# Mutating a nanobody against FN3con

The target was FN3con, a synthetic fibronectin type III domain: MHHHHHHLVPRGSPSPPGNLRVTDVTSTSVTLSWEPPPGPITGYRVEYREAGGEWKEVTVPGSETSYTVTGLKPGTEYEFRVRAVNGAGEGPPSSVSVTT

The starting binder was a nanobody of 121 residues: QVQLQESGGGLEQPGGSLRLSCATSGVISSLPAVGWYRQAPGKQRELVATFFRTGSAKYADFVEGRFTISRDNAKNTVYLQMNGLRPEDTAVYYCHAAEDERRLRATVKYWGQGTQVTVSS

The two are predicted to dock like this:
Amino acid sequence: MHHHHHHLVPRGSPSPPGNLRVTDVTSTSVTLSWEPPPGPITGYRVEYREAGGEWKEVTVPGSETSYTVTGLKPGTEYEFRVRAVNGAGEGPPSSVSVTT
Amino acid sequence: QVQLQESGGGLEQPGGSLRLSCATSGVISSLPAVGWYRQAPGKQRELVATFFRTGSAKYADFVEGRFTISRDNAKNTVYLQMNGLRPEDTAVYYCHAAEDERRLRATVKYWGQGTQVTVSS
């Protein structure tokens, strides 16, 4: 029943990035690293916000598996999401939270 | 780094039951905390239950004894048994895990993709 084509995401949409992790934290920045999902990746969308805040986003080249978000408030919890993007579209995110 | 995968959501009638599962990629017994948050449309994400490394559990007040969190160390899985479901329990339920990153002097929270729980009115 569920194999009807009516609800398919674009074919070839990527899986979430693997092993999303925080590799560095300062009072004003957070560095994220991840592993590419299977298949060719054209880019990543890195999204972040403080609790209750608006999402901000940055586009990262598909050749990169790391990014440092800067300009953050000290002592503040942020949520980060990373989505992979390929020619078919963007996929679901992987997420972490950490306090600066 | 910890990967989390939820399952077990679905549609239920009021008074019904569901059991949510969350598989972890790491050694679940070594994590300082694992548990569940939920988010209903238009609301902020809120804590439901936490299972601590010590074996103790804590619940949000709205749980009112209806939900039970448990951990299976052999399967690296945390469960949320949800009984007495109400329409206001309708939400996406997220597994989360805390990990102390000693090198960073920080605790990082990891989130699952979420599983939908819908309780008919």
């Amino acid at each position: 029943m569920h194999h009807h084509h009516h609800h398919l995401v674009p074919r070839g949409s990527p899986s979430p990035p693997g092993n999303l992790r925080v590799t560095d934290v300062t009072s004003t920045s957070v560095t994220l690293s991840w592993e590419p999902p299977p298949g060719p990746i054209t880019g990543y969308r890195v999204e972040y916000r403080e609790a209750g805040g608006e999402w901000k986003e940055v586009t990262v080249p598909g050749s990169e598996t790391s990014y440092t978000v800067t300009g953050l408030k000290p002592g503040t919890e942020y949520e980060f999401r990373v989505r992979a993007v390929n020619g078919a579209g963007e996929g679901p995110p992987s997420s972490v939270s950490v306090t600066t | 780094q910890v990967q989390l995968q939820e399952s077990g959501g679905g549609l239920e009638q009021p008074g019904g039951s569901l059991r949510l599962s969350c598989a972890t990629s790491g050694v679940i017994s070594s994590l300082p905390a694992v548990g569940w948050y939920r988010q209903a449309p238009g609301k902020q994400r809120e804590l439901v239950a936490t299972f601590f490394r010590t074996g103790s559990a804590k619940y949000a007040d709205f749980v009112e004894g209806r939900f039970t969190i448990s951990r299976d160390n052999a399967k690296n899985t945390v469960y949320l048994q949800m009984n007495g479901l109400r329409p206001e329990d309708t939400a996406v339920y997220y597994c989360h895990a805390a990990e102390d990153e000693r090198r960073l002097r920080a605790t990082v929270k990891y989130w699952g993709q979420g599983t939908q729980v819908t309780v008919s009115s």

Residues are numbered sequentially along each chain, not by an antibody scheme. Nothing was tested at the bench: the structures and all changes in binding are a model's predictions.

The site lay mainly on two stretches of target strand, R21 to V25 and S94 to T99. From the nanobody's CDR3 loop, L104 rested against target V22, T23 and D24, V108 against target V22, V96 and V98, and Y110 against target V96. Binder K109 formed a salt bridge with target E77 and a backbone hydrogen bond with target S97. In the framework, W111 made a backbone hydrogen bond with target S95, and R45 paired with target E79.

Each mutant was built on, and compared with, the best design so far, called the baseline.

## L104R and Y110D

Predicted affinity fell sharply with L104R and Y110D, and the model could not place the mutant reliably. Binder L104 had covered target V22, T23 and D24, and Y110 had covered target V96. Burying charges against valines is costly, which may explain the result, though either mutation could have been responsible.

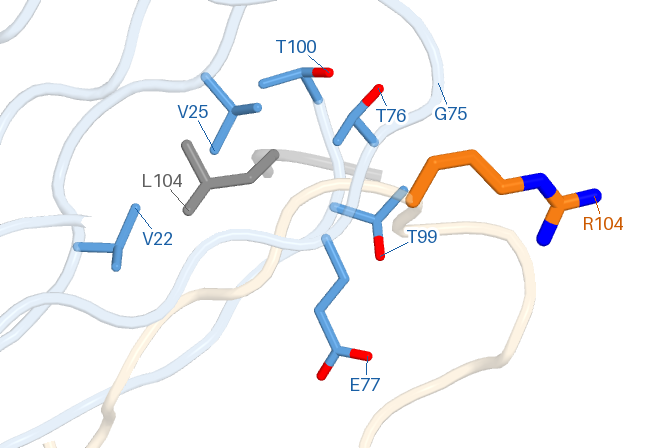
L104R overlaid on the baseline pose near target V22, V25 and E77, with the old side chain gray, the new one orange and target residues blue. In every panel, a dashed line is a polar contact in that particular model; the text follows the consensus of the predictions, so the two can differ.

## A106L

A106L alone caused a large fall in predicted affinity. The binder's alanine had only grazed target V98, and with leucine no dependable binding position emerged. The longer side chain may not have fitted there.

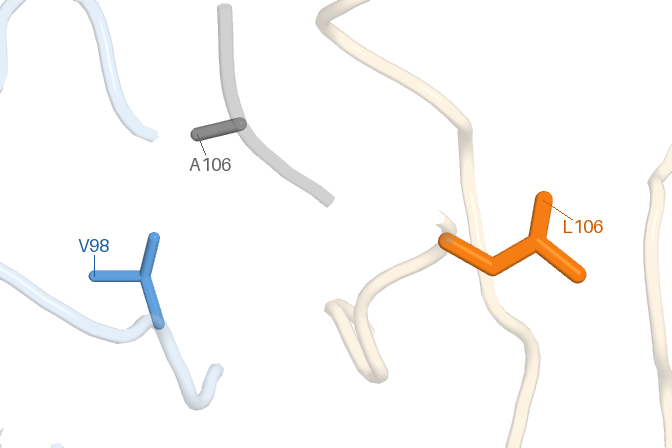
A106L overlaid on the baseline pose beside target V98.

## L104R and V108I

Combining L104R with V108I sent predicted affinity far down and left the complex uncertain. Isoleucine added one carbon where binder V108 sat among three target valines, while arginine again replaced a hydrophobic contact with a charge. Their effects could not be separated.

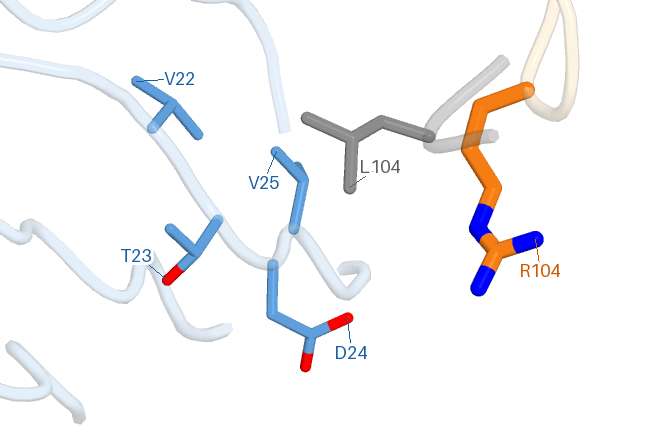
L104R overlaid on the baseline pose near target V22, T23, D24 and V25.

## L104S

With L104S, predicted affinity dropped steeply, and no trustworthy arrangement was found. This single mutation showed how much depended on binder position 104. Serine is small and polar, and probably could not replace the nonpolar surface that leucine had laid over target V22 to D24.

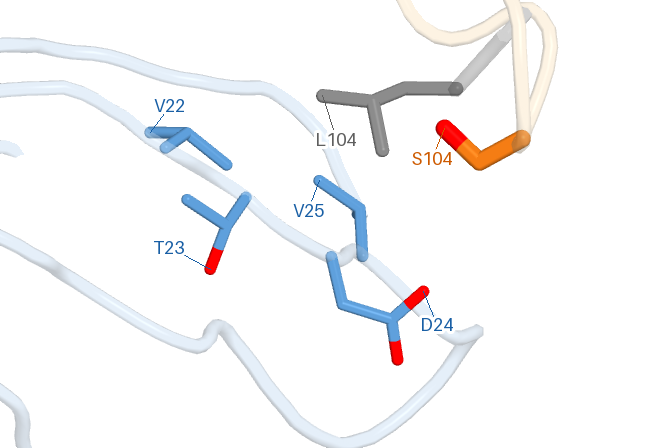
L104S with target V22, T23, D24 and V25.

## L104I and Y110L

Predicted affinity held about level with L104I and Y110L, so the baseline stayed. Binder I104 kept contact with target V22 and T23 but not D24, and L110 still lay against target V96. Elsewhere, binder K109 gained packing with target E77, while Q1 lost target N19 and W111 lost its backbone bond to target S95. Keeping both mutated positions hydrophobic apparently preserved enough of the fit.

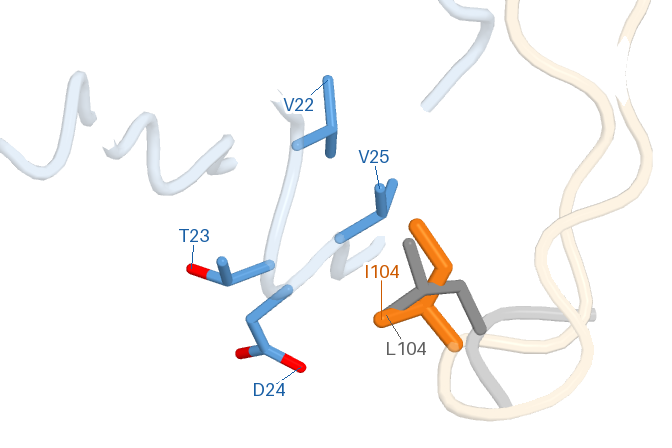
L104I with target V22, T23, D24 and V25.

## L104Y

L104Y lowered predicted affinity greatly, leaving the binder's placement in doubt. Tyrosine offers plenty of nonpolar surface, but as a broad, rigid ring. Together with the serine result, this suggested that the spot over target V22 and T23 needed a particular size and shape.

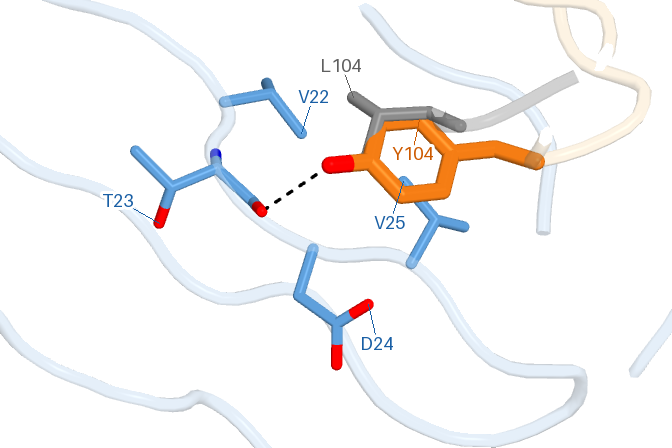
L104Y with target V22, T23, D24 and V25.

## T107N and K109E

The T107N and K109E mutant fell far below the baseline in predicted affinity and had no reliable docked structure. Binder T107 had only brushed target S97 and V98, whereas K109 had formed the salt bridge with target E77. Repulsion between two glutamates was a plausible cause, although asparagine may also have contributed.

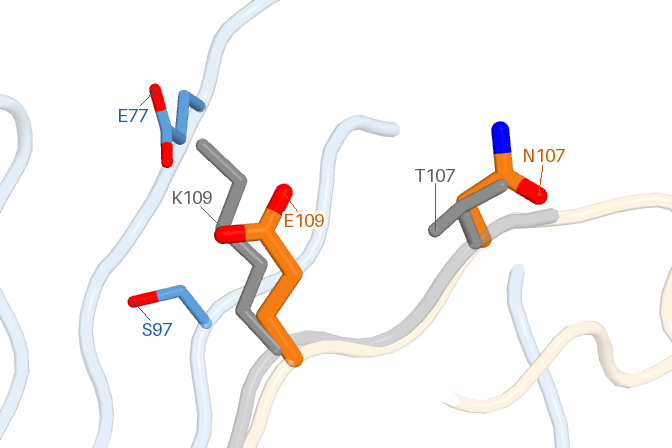
K109E and T107N with target E77 and S97.

## D100Y and A106V

Predicted affinity rose with D100Y and A106V, and this mutant became the baseline. Binder position 100 made no lasting target contact before or after. At 106, valine turned alanine's glancing touch on target V98 into real packing. Being shorter than the leucine tried earlier, it may have filled the space without crowding it, but the gain belonged to the pair.

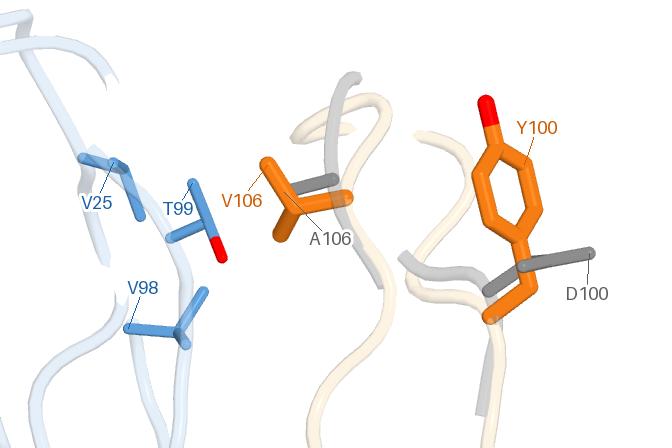
A106V and D100Y with target V25, V98 and T99.

## L104R and Y110G

L104R with Y110G produced a steep fall in predicted affinity, and the model could not settle on a complex. Glycine removed the binder side chain that had covered target V96 and probably loosened the backbone. Arginine at 104 had now accompanied three large losses, though never alone.

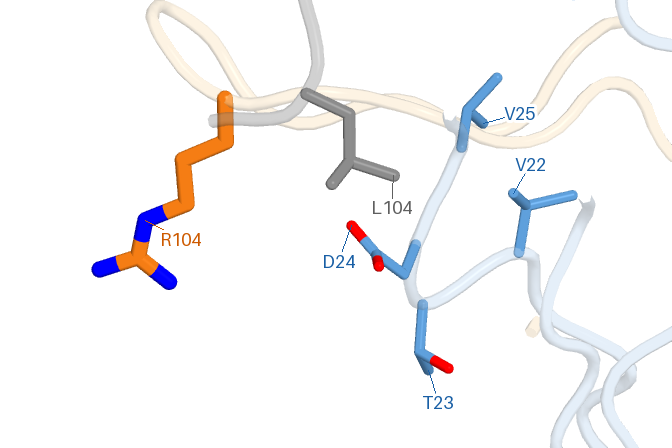
L104R overlaid on the baseline pose near target V22, T23, D24 and V25.

## R103V and V108T

Predicted affinity fell when R103V was paired with V108T. Binder position 103 lost its faint contact with target T23, and T108 still met target V22 and V98 but no longer V96. Threonine resembles valine with one methyl swapped for a hydroxyl, so it may have suited this hydrophobic patch less well. Neither mutation was tried separately.

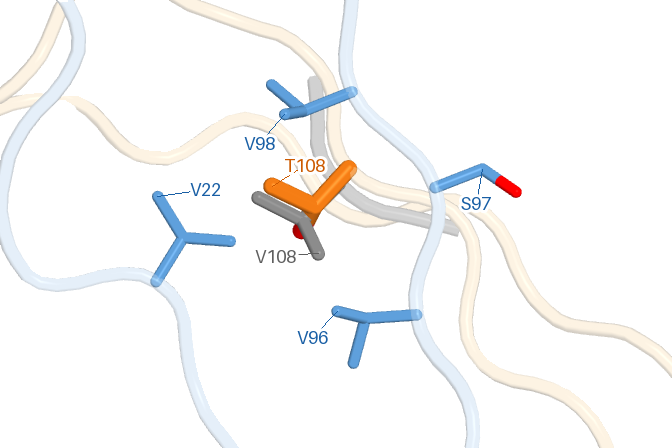
V108T with target V22, V96, S97 and V98.

## A98D

A98D raised predicted affinity and was carried forward. Neither alanine nor aspartate at binder position 98 was in sustained contact with the target, and the salt bridge from binder K109 to target E77 disappeared. The contacts did not explain the gain, but they showed that a design could improve without that bridge.

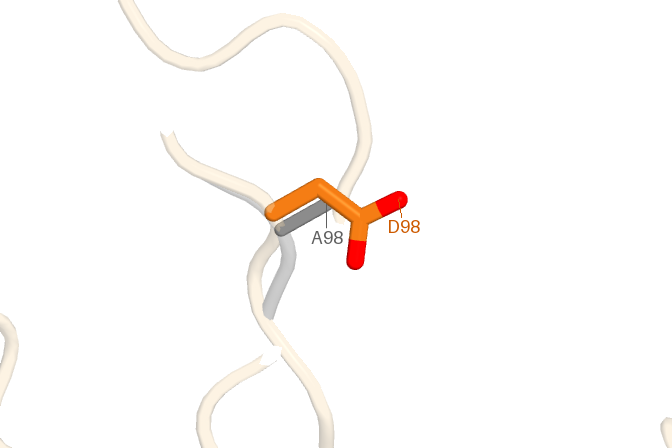
A98D, with no target residue near enough to draw.

## L104Y and V108L

A large drop in predicted affinity followed L104Y and V108L, with no credible binding position. Leucine might have crowded the target valines around binder position 108. However, L104Y had already caused a similar loss alone, so this mutant said little about V108L.

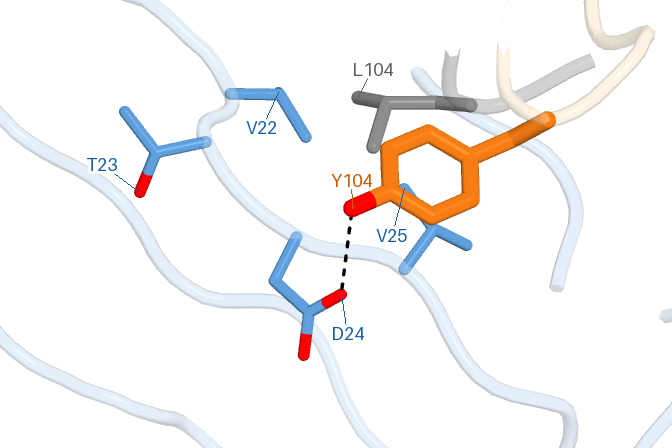
L104Y with target V22, T23, D24 and V25.

## T107F and Y110V

T107F and Y110V together cut predicted affinity sharply. Despite its size, binder F107 only skimmed target S97 and V98, as threonine had. Binder V110 made just marginal contact with target S95 and V96, where tyrosine had rested firmly on V96. Valine was probably too short, though phenylalanine may have added to the loss.

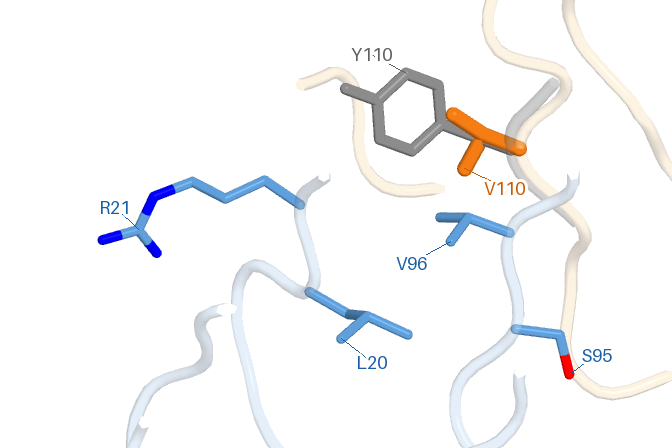
Y110V with target L20, R21, S95 and V96.

## E99L and R102P

With E99L and R102P, predicted affinity rose, and both mutations joined the baseline. Neither binder position contacted the target consistently, before or after, so direct contacts offered no explanation. Proline restricts the backbone and might have helped hold CDR3 in a useful shape, but that remained a guess.

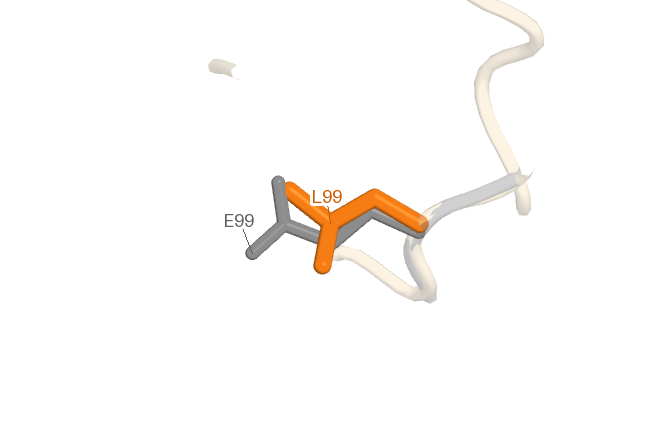
E99L, with no target residue near enough to draw.

## A33G and R103S

Predicted affinity declined with A33G and R103S. In this baseline, binder R103 formed a hydrogen bond to the backbone of target T23, which the shorter serine did not keep. Binder position 33, in CDR1, had no regular target contact in either form. The lost bond was the visible change, but not necessarily the cause.

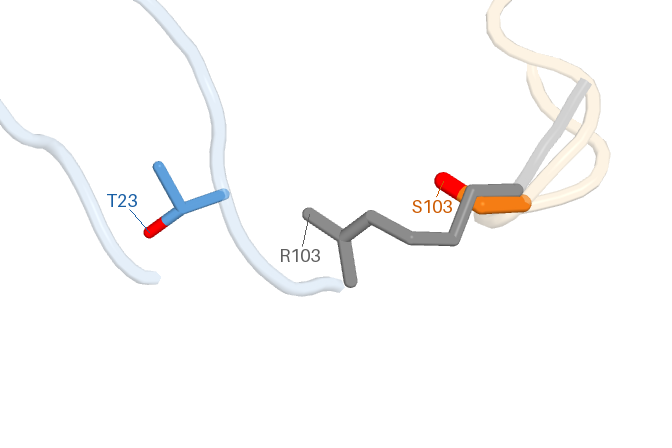
R103S with target T23.

## A33G

On its own, A33G also lowered predicted affinity, so the preceding fall could not simply be blamed on R103S. Binder position 33 again stayed clear of the target, leaving the contacts uninformative. Glycine may have weakened the nanobody's internal support for its loops.

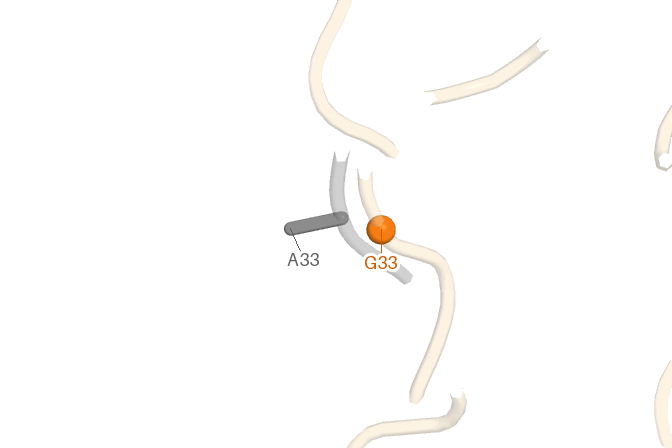
A33G, with no target residue near enough to draw.

## L104E and V108D

Predicted affinity plunged with L104E and V108D, and the binder could not be positioned with any certainty. Two hydrophobic binder residues had become acids, one near target D24 and the other facing target V22, V96 and V98. Charge repulsion and the cost of burying a carboxylate were both plausible causes.

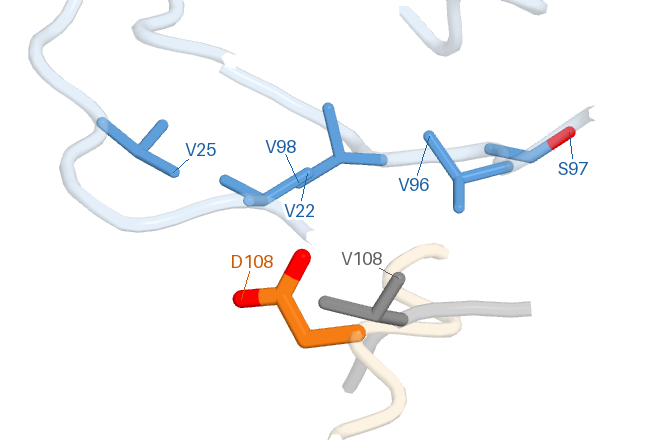
V108D with target V22, V25, V96, S97 and V98.

## V108F and Y110W

V108F plus Y110W brought a large fall in predicted affinity and an unresolved binding position. Both binder residues stayed hydrophobic but grew, and both had shared contact with target V96. The two larger ring systems may have kept the binder from lying close along the target strand.

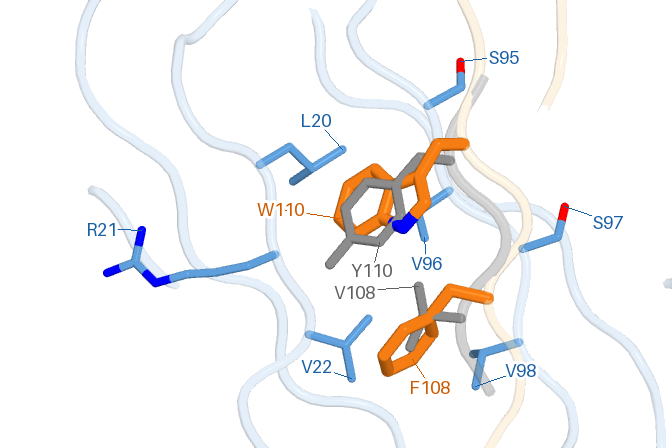
V108F and Y110W with target V22, V96, V98 and their neighbours.

## K109S and Y110V

Predicted affinity went down with K109S and Y110V. Binder S109 kept the backbone hydrogen bond to target S97, which does not need a lysine side chain. Binder V110 again hardly reached target S95 and V96, making the weakened packing a likely, though unisolated, cause.

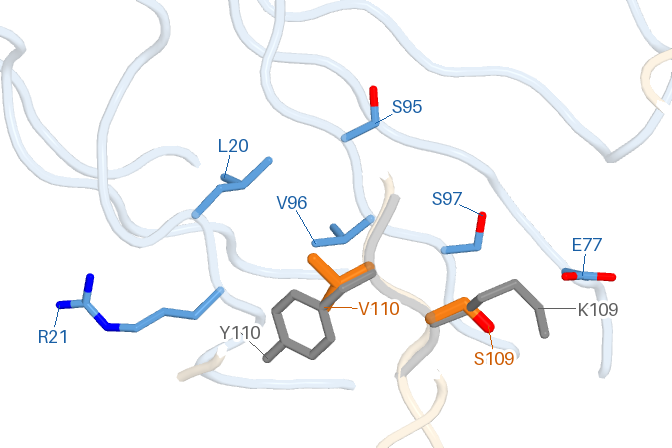
K109S and Y110V with target E77, S95, V96, S97 and their neighbours.

## The final design

The best design carried A98D, E99L, D100Y, R102P and A106V: QVQLQESGGGLEQPGGSLRLSCATSGVISSLPAVGWYRQAPGKQRELVATFFRTGSAKYADFVEGRFTISRDNAKNTVYLQMNGLRPEDTAVYYCHADLYEPRLRVTVKYWGQGTQVTVSS

Its predicted affinity was far above that of the start, and the model was moderately confident in its interface. Of the five mutated residues, only V106 held a steady contact with the target.

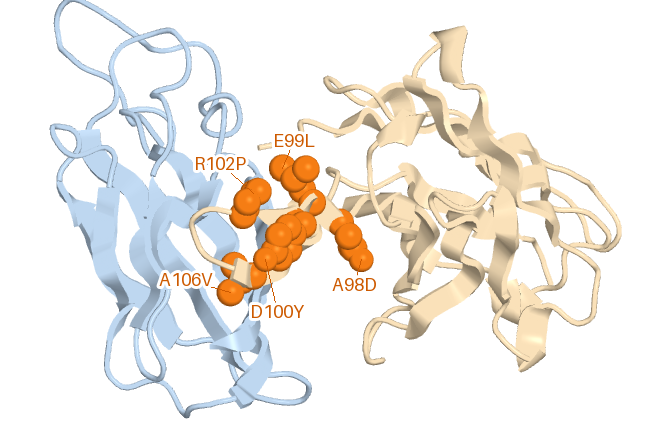
The final complex, with the target pale blue, the binder pale orange and the side chains that differ from the start as orange spheres.

## What the predictions favored on this target

The predictions favored modestly sized hydrophobic side chains over target V22, V96 and V98. Binder position 104 suited leucine, with isoleucine tolerated alongside Y110L. Valine at 108 was never bettered. At 106, valine was part of a gain, whereas leucine caused a large loss. Position 110 appeared to need enough reach to cover target V96, which tyrosine and leucine had and valine lacked.

Polar contacts surrounded this core. Binder K109 and W111 made backbone hydrogen bonds to target S97 and S95, R103 and Q113 bonded to the backbone of target T23 and P93, and R45 paired with target E79. The salt bridge to target E77 was dispensable, although the mutant with glutamate at binder position 109 fared badly.

The predictions argued against serine or tyrosine at binder position 104 and glycine at 33. Less directly, since these came in pairs, they also argued against charges at 104, 108 or 110 and extra bulk at 108. They favored keeping the hydrophobic core intact while varying the nearby CDR3 positions 98, 99, 100 and 102, which figured in the gains without steadily touching the target.